Researcher: The target is a bacterial Rrf2 family transcriptional regulator.

Target sequence: MFRLSKAAEYAARGLLHLSGNTDRDVSVEEIAKARSVPVPYLAKLFQLLARKGFVRSQRGADGGFSLARSPREITLLEIIEAVEGPIFLNDCLIHKGFCPMDEACPIHDVWKKGQEMFLGHLRGTTLEALVSAAAVKEKKPRSNLKPASGASFLRRKSSVKR

Starting binder: QDLLEFIDFDEYSEEFQRRVREAIRRGERKGMYAVDVIINIFMYLDEFLEEAKKDGKSREEGEEDYMDKAFEGLAESDGDPDFLEEYFNQ

A model of the two together, with the target as the first chain:
């Protein structure tokens, strides 16, 4: 429920990699190695992403992928919804009337507002912004302890025992 | 249903299509995302069918054997969508 699918996590990693390498086609093997994704999983996932209009594939022995859209136009919300469908923080938000208590339930309103805030954040987060954020992090000296930089994007989720 | 469009799903037998849809439902009951179930089924399928063909099996026999493994993996899973990894990660 509050956890991304593997597809969404890997799609974000793969598309971020392409967003930092817009000057060339990039092989699935390179992306998988750089982003710690199983090659056969990423290959199949990129077929899905190509169908959804995020990437273009090139055929041949030296084939690879490139973004089909500008990194400034691709949002985290779009990526997640393309592979998972619509996001719901709780079952009562799936459609009107899902829970008969919704009109009287103050907890329903908390979920609804929380979901709107979360989706708004994801909709405002572009791949271009993430590439820029990564570049800033690479330039900071490591001898200075970085506030709140002790965890990379999704790094804690990738360290879950699985 | 639109998650299956990227793989030319209609080209598989109707029985295979039915079994894949049931596998998705069973995975979802265990808390898996449909997209993860689909990718895990199809990431190994082509290689498996190629090997089954070399062993003299028809496509339908290969598809049936594959989905038997998928359902076994799903039954043993506690919600991990990598339910075929044990069979193919040698």
């Amino acid at each position: 429920m509050f956890r991304l699918s593997k597809a969404a996590e890997y799609a974000a990693r793969g598309l971020l990699h392409l967003s930092g390498n817009t000057d060339r086609d990039v092989s699935v093997e390179e992306i998988a190695k750089a982003r710690s994704v199983p090659v056969p999983y990423l290959a199949k996932l990129f077929q899905l992403l190509a169908r959804k209009g995020f990437v273009r594939s090139q055929r041949g022995a030296d084939g690879g992928f490139s973004l089909a859209r500008s990194p400034r136009e691709i949002t985290l919300l779009e990526i997640i919804e393309a592979v998972e469908g619509p996001i719901f923080l709780n079952d009562c938000l799936i459609h009107k009337g899902f829970c008969p208590m919704d009109e009287a339930c103050p907890i329903h309103d908390v979920w609804k507002k929380g979901q709107e805030m979360f989706l708004g954040h994801l909709r405002g987060t572009t791949l271009e912004a993430l590439v820029s954020a990564a570049a800033v992090k690479e330039k900071k000296p490591r001898s200075n302890l970085k506030p709140a930089s002790g965890a990379s994007f999704l790094r804690r989720k990738s360290s879950v025992k699985r | 249903q639109d998650l299956l469009e990227f793989i030319d799903f209609d080209e598989y037998s109707e029985e295979f299509q039915r079994r894949v849809r049931e596998a998705i439902r069973r995975g979802e009951r265990k808390g898996m995302y449909a997209v993860d179930v689909i990718i895990n089924i199809f990431m190994y399928l082509d290689e498996f069918l190629e090997e089954a063909k070399k062993d003299g099996k028809s496509r339908e026999e290969g598809e049936e054997d594959y989905m038997d493994k998928a359902f076994e993996g799903l039954a043993e899973s506690d919600g991990d969508p990598d339910f075929l990894e044990e069979y193919f990660n040698q």

Every structure and outcome here is a prediction, with no binding measurements behind it.

What happens when binder glutamate 50 goes to lysine and lysine 57 to leucine?

Modeller: Predicted affinity decreases. Neither position, in helix 2 and a loop respectively, contacts the target steadily before or after. Binder Asp46 gains a salt bridge to target Lys44, while binder Asp80 and Pro81 lose target Lys6, so any effect seems indirect.

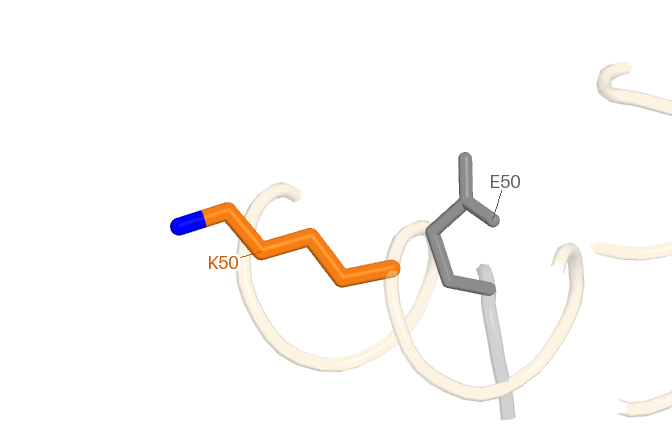
Glutamate 50 to lysine, with no target residue near enough to draw; close-ups show old side chains in gray, new ones in orange and target residues in blue. Here and below, any dashes link polar atoms that lie close in one sampled model; the description keeps to bonds found in a majority of the models.

Researcher: What about phenylalanine 6 to methionine with tyrosine 33 to alanine, both in loops?

Modeller: The calculation strongly disfavors them. Phe6 lies against target Lys44, Gln47, Leu48 and Arg51; in a shifted pose, methionine gives up the first two and reaches Lys52. Tyr33 hydrogen bonds to the target's Arg3 backbone and covers Leu4, Ser5 and Glu84, whereas alanine keeps only Ser5. Losing either broad ring could be costly.

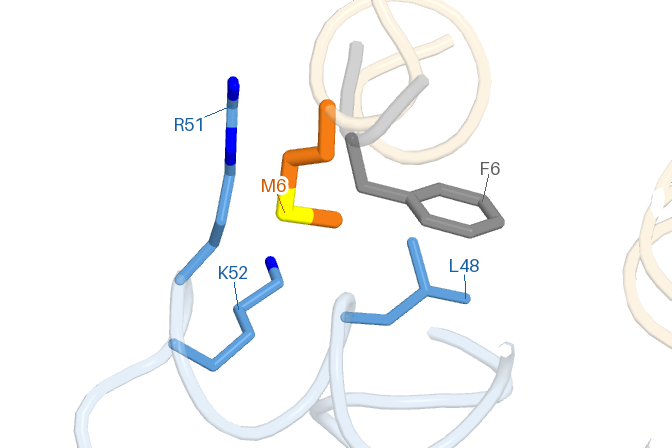
Phenylalanine 6 to methionine beside target Leu48, Arg51 and Lys52.

Researcher: And leucine 3 to phenylalanine with asparagine 40 to glutamine?

Modeller: Computed binding goes down sharply. Loop residue 3 trades a faint touch on target Ala82 and Val83 for packing against Leu48, and helix 2 residue 40 loses its slight contact with target Tyr41. The binder shifts, pulling its Phe6 and Ile39 off target Lys44, which may outweigh the new packing.

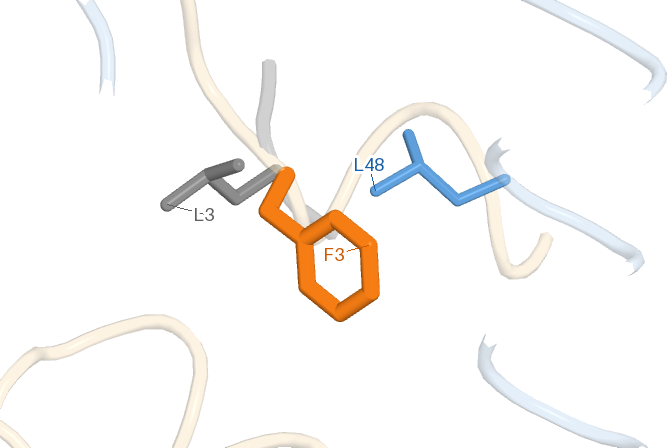
Leucine 3 to phenylalanine beside target Leu48.

Researcher: How do the loop substitutions aspartate 2 to tyrosine and aspartate 80 to phenylalanine fare?

Modeller: They are predicted to be deleterious. Tyr2 merely grazes target Lys52, and Phe80 drops the aspartate's salt bridge to target Lys6. Neither ring finds a surface to settle on.

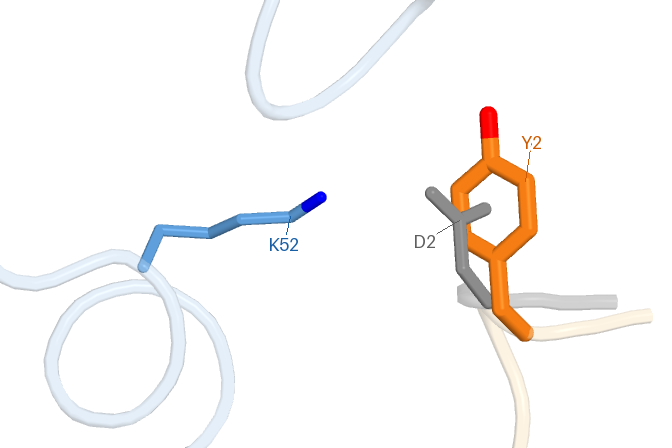
Aspartate 2 to tyrosine near target Lys52.

Researcher: Suppose glutamate 5 goes to aspartate and aspartate 36 to leucine.

Modeller: Predicted affinity decreases greatly, and no reliable complex emerges. Loop residue Glu5 only brushes target Arg51, but Asp36, in helix 2, rests on target Ser5 and Lys6 and hydrogen bonds to Tyr41 and the backbone of Lys6 and Ala7. Its carboxylate probably caps the start of a target helix, which leucine cannot do.

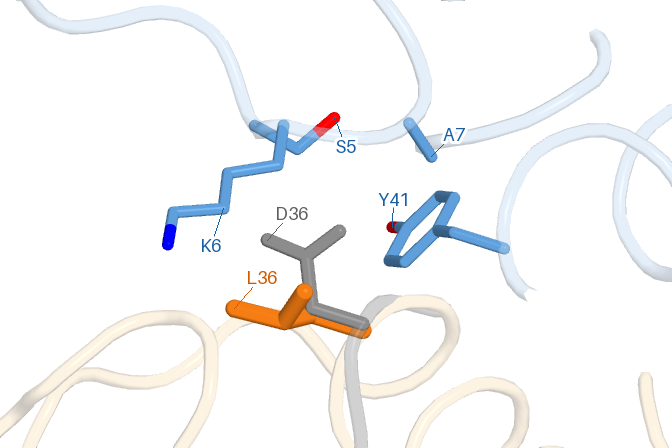
Aspartate 36 to leucine, overlaid on the earlier pose, with target Ser5, Lys6, Ala7 and Tyr41.

Researcher: What of asparagine 40 to isoleucine with glutamate 85 to methionine?

Modeller: This variant is predicted to improve binding and becomes the current lead. Asn40 hardly reached target Tyr41, and Glu85, in helix 4, had no stable contact. Both replacements pack against that tyrosine, plausibly because nonpolar side chains suit its ring, though their contributions can't be separated. The gain comes despite binder Asp80 losing its salt bridge to target Lys6.

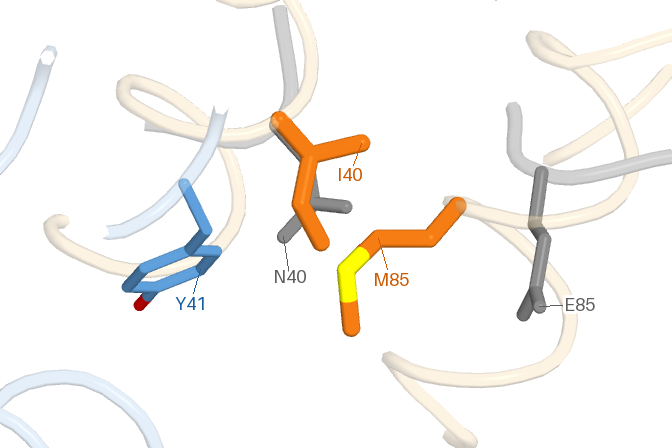
Glutamate 85 to methionine and asparagine 40 to isoleucine around target Tyr41.

Researcher: On that lead, what about valine 35 to threonine and phenylalanine 42 to leucine, both in helix 2?

Modeller: They are strongly disfavored by the calculation. Thr35 retains valine's contacts with target Ala7 and Val83, adding a hydrogen bond to the latter's backbone, and Leu42 still meets target Lys44. However, binder Phe6 and Ile39 lose that lysine. A hydroxyl may suit the nonpolar patch poorly, or leucine may support its neighbors less well.

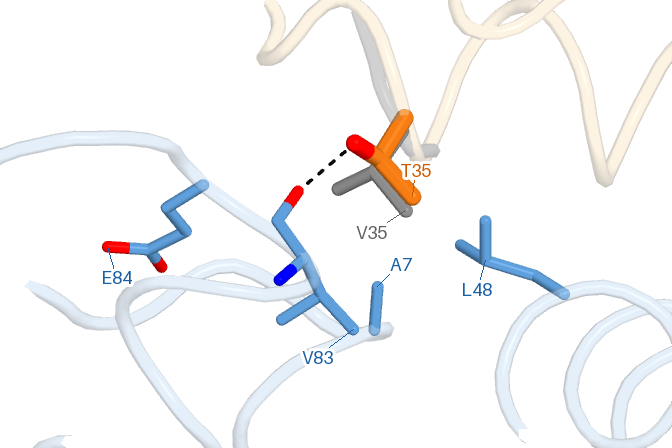
Valine 35 to threonine among target Ala7, Leu48, Val83 and Glu84.

Researcher: And phenylalanine 6 to glutamate with aspartate 36 to serine?

Modeller: Computed binding goes far down. The binder moves, and Glu6 forms a salt bridge with target Lys52 and keeps Arg51, but abandons Lys44, Gln47 and Leu48. Ser36 only skims the residues that aspartate held. The new charge pair apparently cannot replace the lost packing and hydrogen bonds.

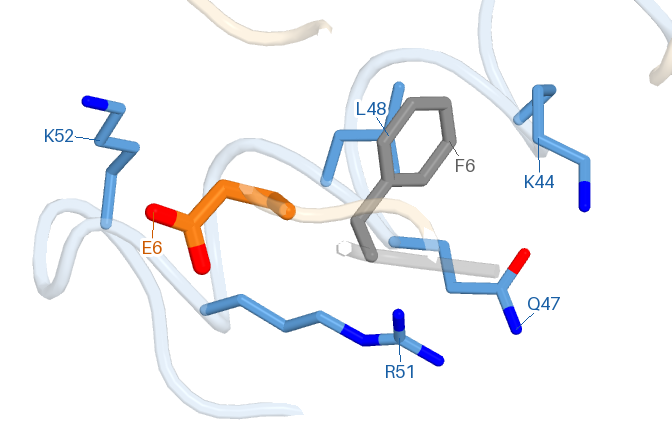
Phenylalanine 6 to glutamate with target Lys44, Gln47, Leu48, Arg51 and Lys52.

Researcher: What if aspartate 36 goes to asparagine and phenylalanine 42 to tryptophan?

Modeller: That is predicted to impair binding severely, leaving the binder's placement uncertain. Asparagine has aspartate's size without the charge that suits a helix's start, while tryptophan could crowd target Lys44. Either might be responsible.

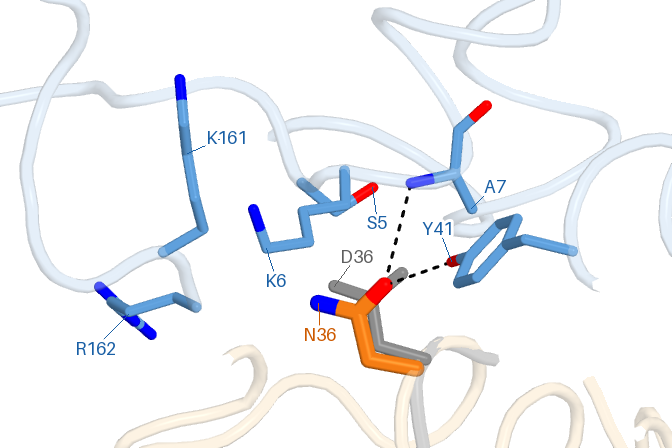
Aspartate 36 to asparagine with target Ser5, Lys6, Ala7 and Tyr41.

Researcher: How about aspartate 36 to methionine with methionine 43 to isoleucine?

Modeller: Predicted affinity decreases steeply, with no trustworthy pose. Met36 lacks the oxygens behind aspartate's hydrogen bonds. The other substitution alters a helix 2 residue that lies against target Pro40 and Tyr41, and its share is unknown.

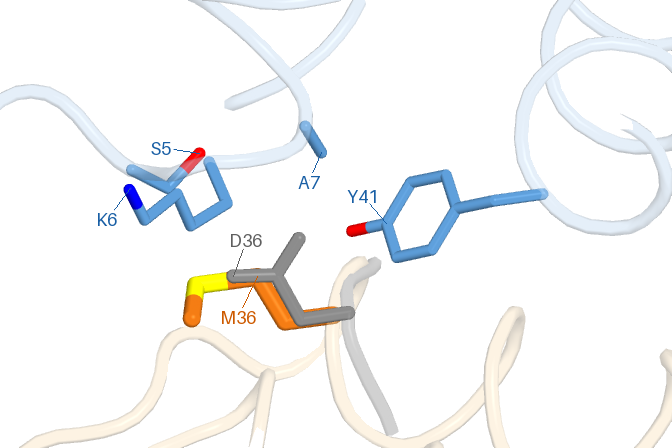
Aspartate 36 to methionine with target Ser5, Lys6, Ala7 and Tyr41.

Researcher: And aspartate 36 to glutamate with methionine 43 to phenylalanine?

Modeller: The pair is predicted to be highly deleterious, and the binder cannot be placed with confidence. Glutamate keeps the charge but may overreach the target backbone, and a rigid ring may fit poorly beside target Pro40 and Tyr41.

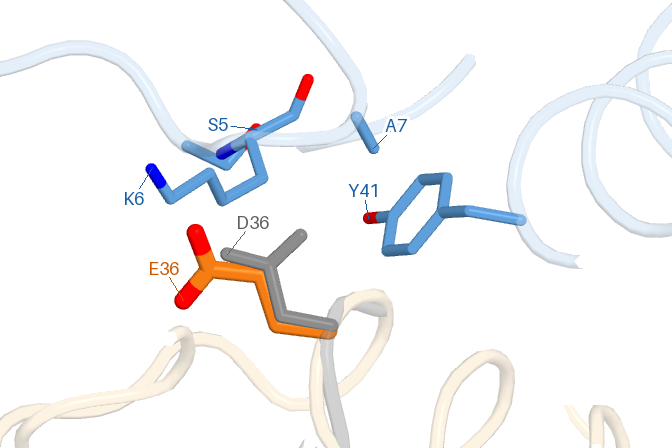
Aspartate 36 to glutamate, overlaid on the earlier pose, with target Ser5, Lys6, Ala7 and Tyr41.

Researcher: What comes of methionine 43 to glycine with aspartate 82 to glutamate?

Modeller: Predicted affinity increases, so both join Ile40 and Met85 in the current lead. Glu82, in helix 4, keeps the salt bridge to target Lys6, packs against it and hydrogen bonds to Tyr10. Gly43 gives up methionine's packing, just brushing target Pro40 and Lys44, while binder Met85 gains target Pro38. Longer reach at 82 or less bulk at 43 could explain it.

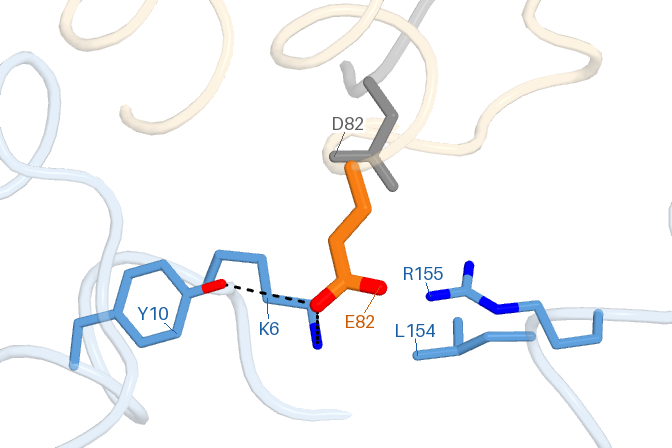
Aspartate 82 to glutamate with target Lys6, Tyr10, Leu154 and Arg155.

Researcher: What about the loop substitutions isoleucine 7 to glycine and tyrosine 33 to phenylalanine?

Modeller: Computed binding goes down. Residue 7 swaps one marginal contact, target Lys44, for another, Arg51. Phe33 preserves the packing but loses the hydrogen bond to the target's Arg3 backbone. The hydroxyl may matter, although glycine could also loosen its loop.

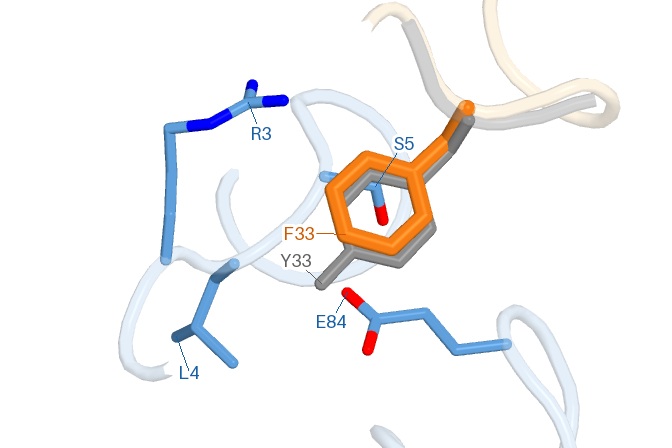
Tyrosine 33 to phenylalanine against target Arg3, Leu4, Ser5 and Glu84.

Researcher: Suppose aspartate 36 goes to glutamate and glutamate 82 to lysine.

Modeller: The calculation disfavors this heavily. Glu36 gains a salt bridge to target Arg3 and keeps the Lys6 backbone bond, but loses those to Ala7 and Tyr41. Lys82 still touches target Lys6, now with like charge, and forfeits the salt bridge and the Tyr10 bond. Both changes plausibly hurt.

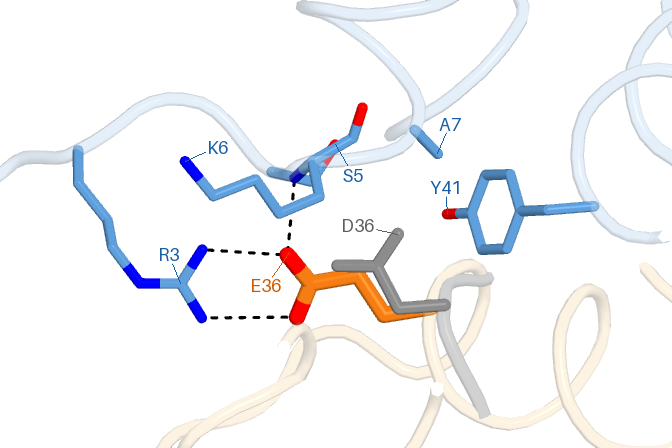
Aspartate 36 to glutamate with target Arg3, Ser5, Lys6, Ala7 and Tyr41.

Researcher: And isoleucine 39 to lysine with tyrosine 44 to phenylalanine, both in helix 2?

Modeller: They are predicted to impair binding greatly, and no dependable pose remains. Ile39 nestles among target Tyr41, Lys44 and Leu45, where a positive charge is probably unwelcome. Binder Tyr44 rests on target Pro40, and removing its hydroxyl seems milder, though that isn't isolated.

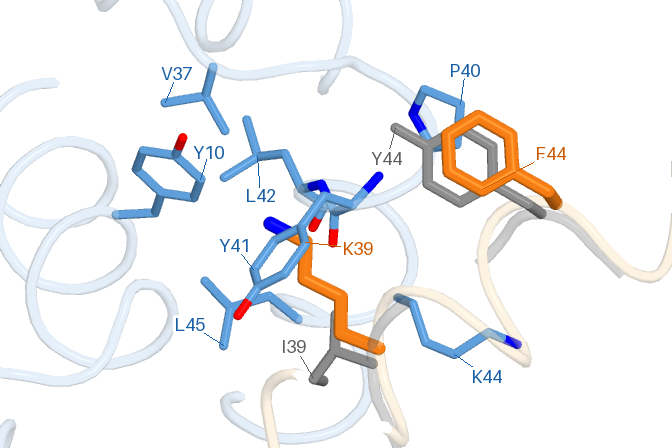
Isoleucine 39 to lysine and tyrosine 44 to phenylalanine, overlaid on the earlier pose, near target Pro40, Tyr41, Lys44 and Leu45.

Researcher: How do glutamate 5 to aspartate and glutamate 82 to aspartate fare?

Modeller: They are predicted to be neutral, and the current lead stays. Residue 5 keeps the lead's backbone hydrogen bond to target Arg51. Asp82 retains the Lys6 salt bridge without reaching target Tyr10. This suggests that charge matters more than length here, and that Gly43 may have contributed to the earlier gain.

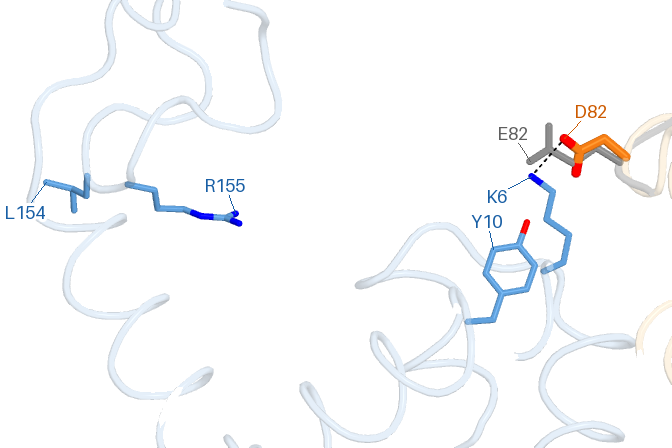
Glutamate 82 to aspartate with target Lys6, Tyr10, Leu154 and Arg155.

Researcher: What about phenylalanine 42 to tyrosine with glutamate 82 to arginine?

Modeller: Predicted affinity decreases markedly. Tyr42 still lies on target Lys44, but Arg82 loses hold of the target. The pose shifts, separating binder Pro81 from target Lys6 and binder Glu5 from target Arg51. Repulsion between Arg82 and Lys6 is a likely contributor.

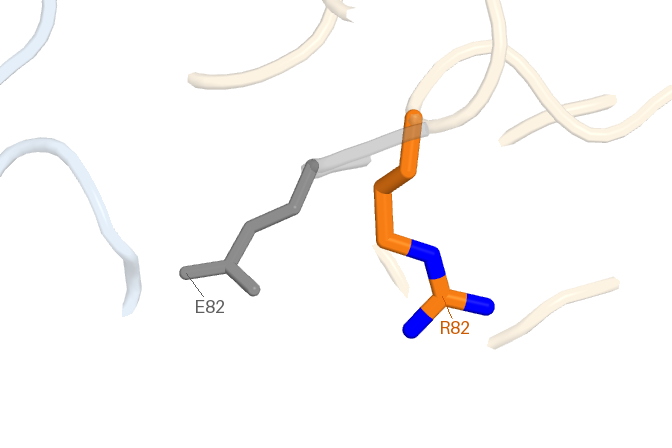
Glutamate 82 to arginine, with no target residue near enough to draw.

Researcher: And leucine 3 to serine with phenylalanine 42 to leucine?

Modeller: Computed binding goes down. Ser3 loses a faint contact with target Val83, and Leu42 stays on target Lys44. Binder Glu5 gains a salt bridge to target Lys52, while Glu82 loses target Tyr10. These small changes don't clearly explain the result.

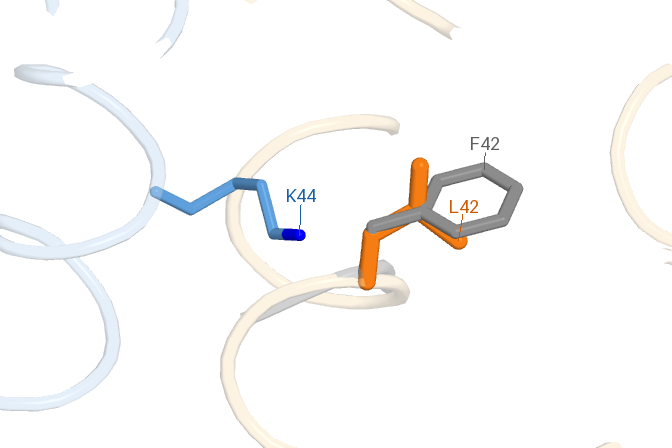
Phenylalanine 42 to leucine beside target Lys44.

Researcher: Which design comes out best overall?

Modeller: The current lead, carrying asparagine 40 to isoleucine, methionine 43 to glycine, aspartate 82 to glutamate and glutamate 85 to methionine. It is favored over the start, and its interface is predicted with confidence.

Final binder: QDLLEFIDFDEYSEEFQRRVREAIRRGERKGMYAVDVIIIIFGYLDEFLEEAKKDGKSREEGEEDYMDKAFEGLAESDGDPEFLMEYFNQ

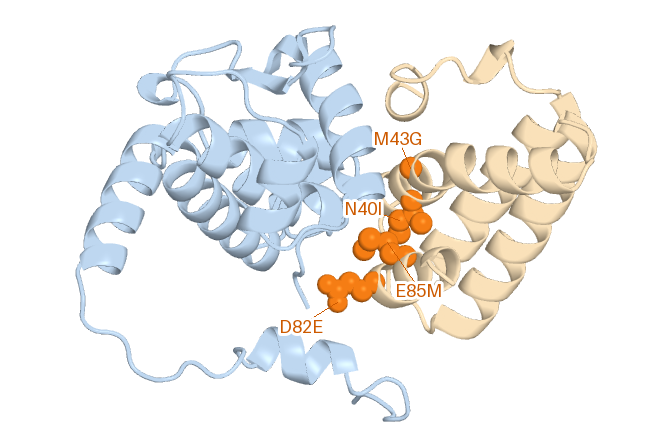
The final complex, with the target pale blue, the binder pale orange and side chains that differ from the start as orange spheres.

Researcher: What does this target want from a binder?

Modeller: The predictions favor a short carboxylate at binder position 36, bonded to target Tyr41 and the backbone of Lys6 and Ala7. Every variant replacing it is strongly disfavored, though each carries another substitution. They also favor either acidic residue at 82, facing target Lys6.

Around these, they favor nonpolar packing: binder Val35 on target Ala7 and Val83, Ile39 among Tyr41, Lys44 and Leu45, and Ile40 and Met85 on Tyr41. Binder Phe6 and Phe42 lie along target Lys44, and Tyr33 offers both a ring and a hydroxyl near the target's N-terminus. Position 43 needs no side chain.

They argue against positive charge at 39 or 82, against removing the aromatic rings, and against trading established packing for a new polar contact.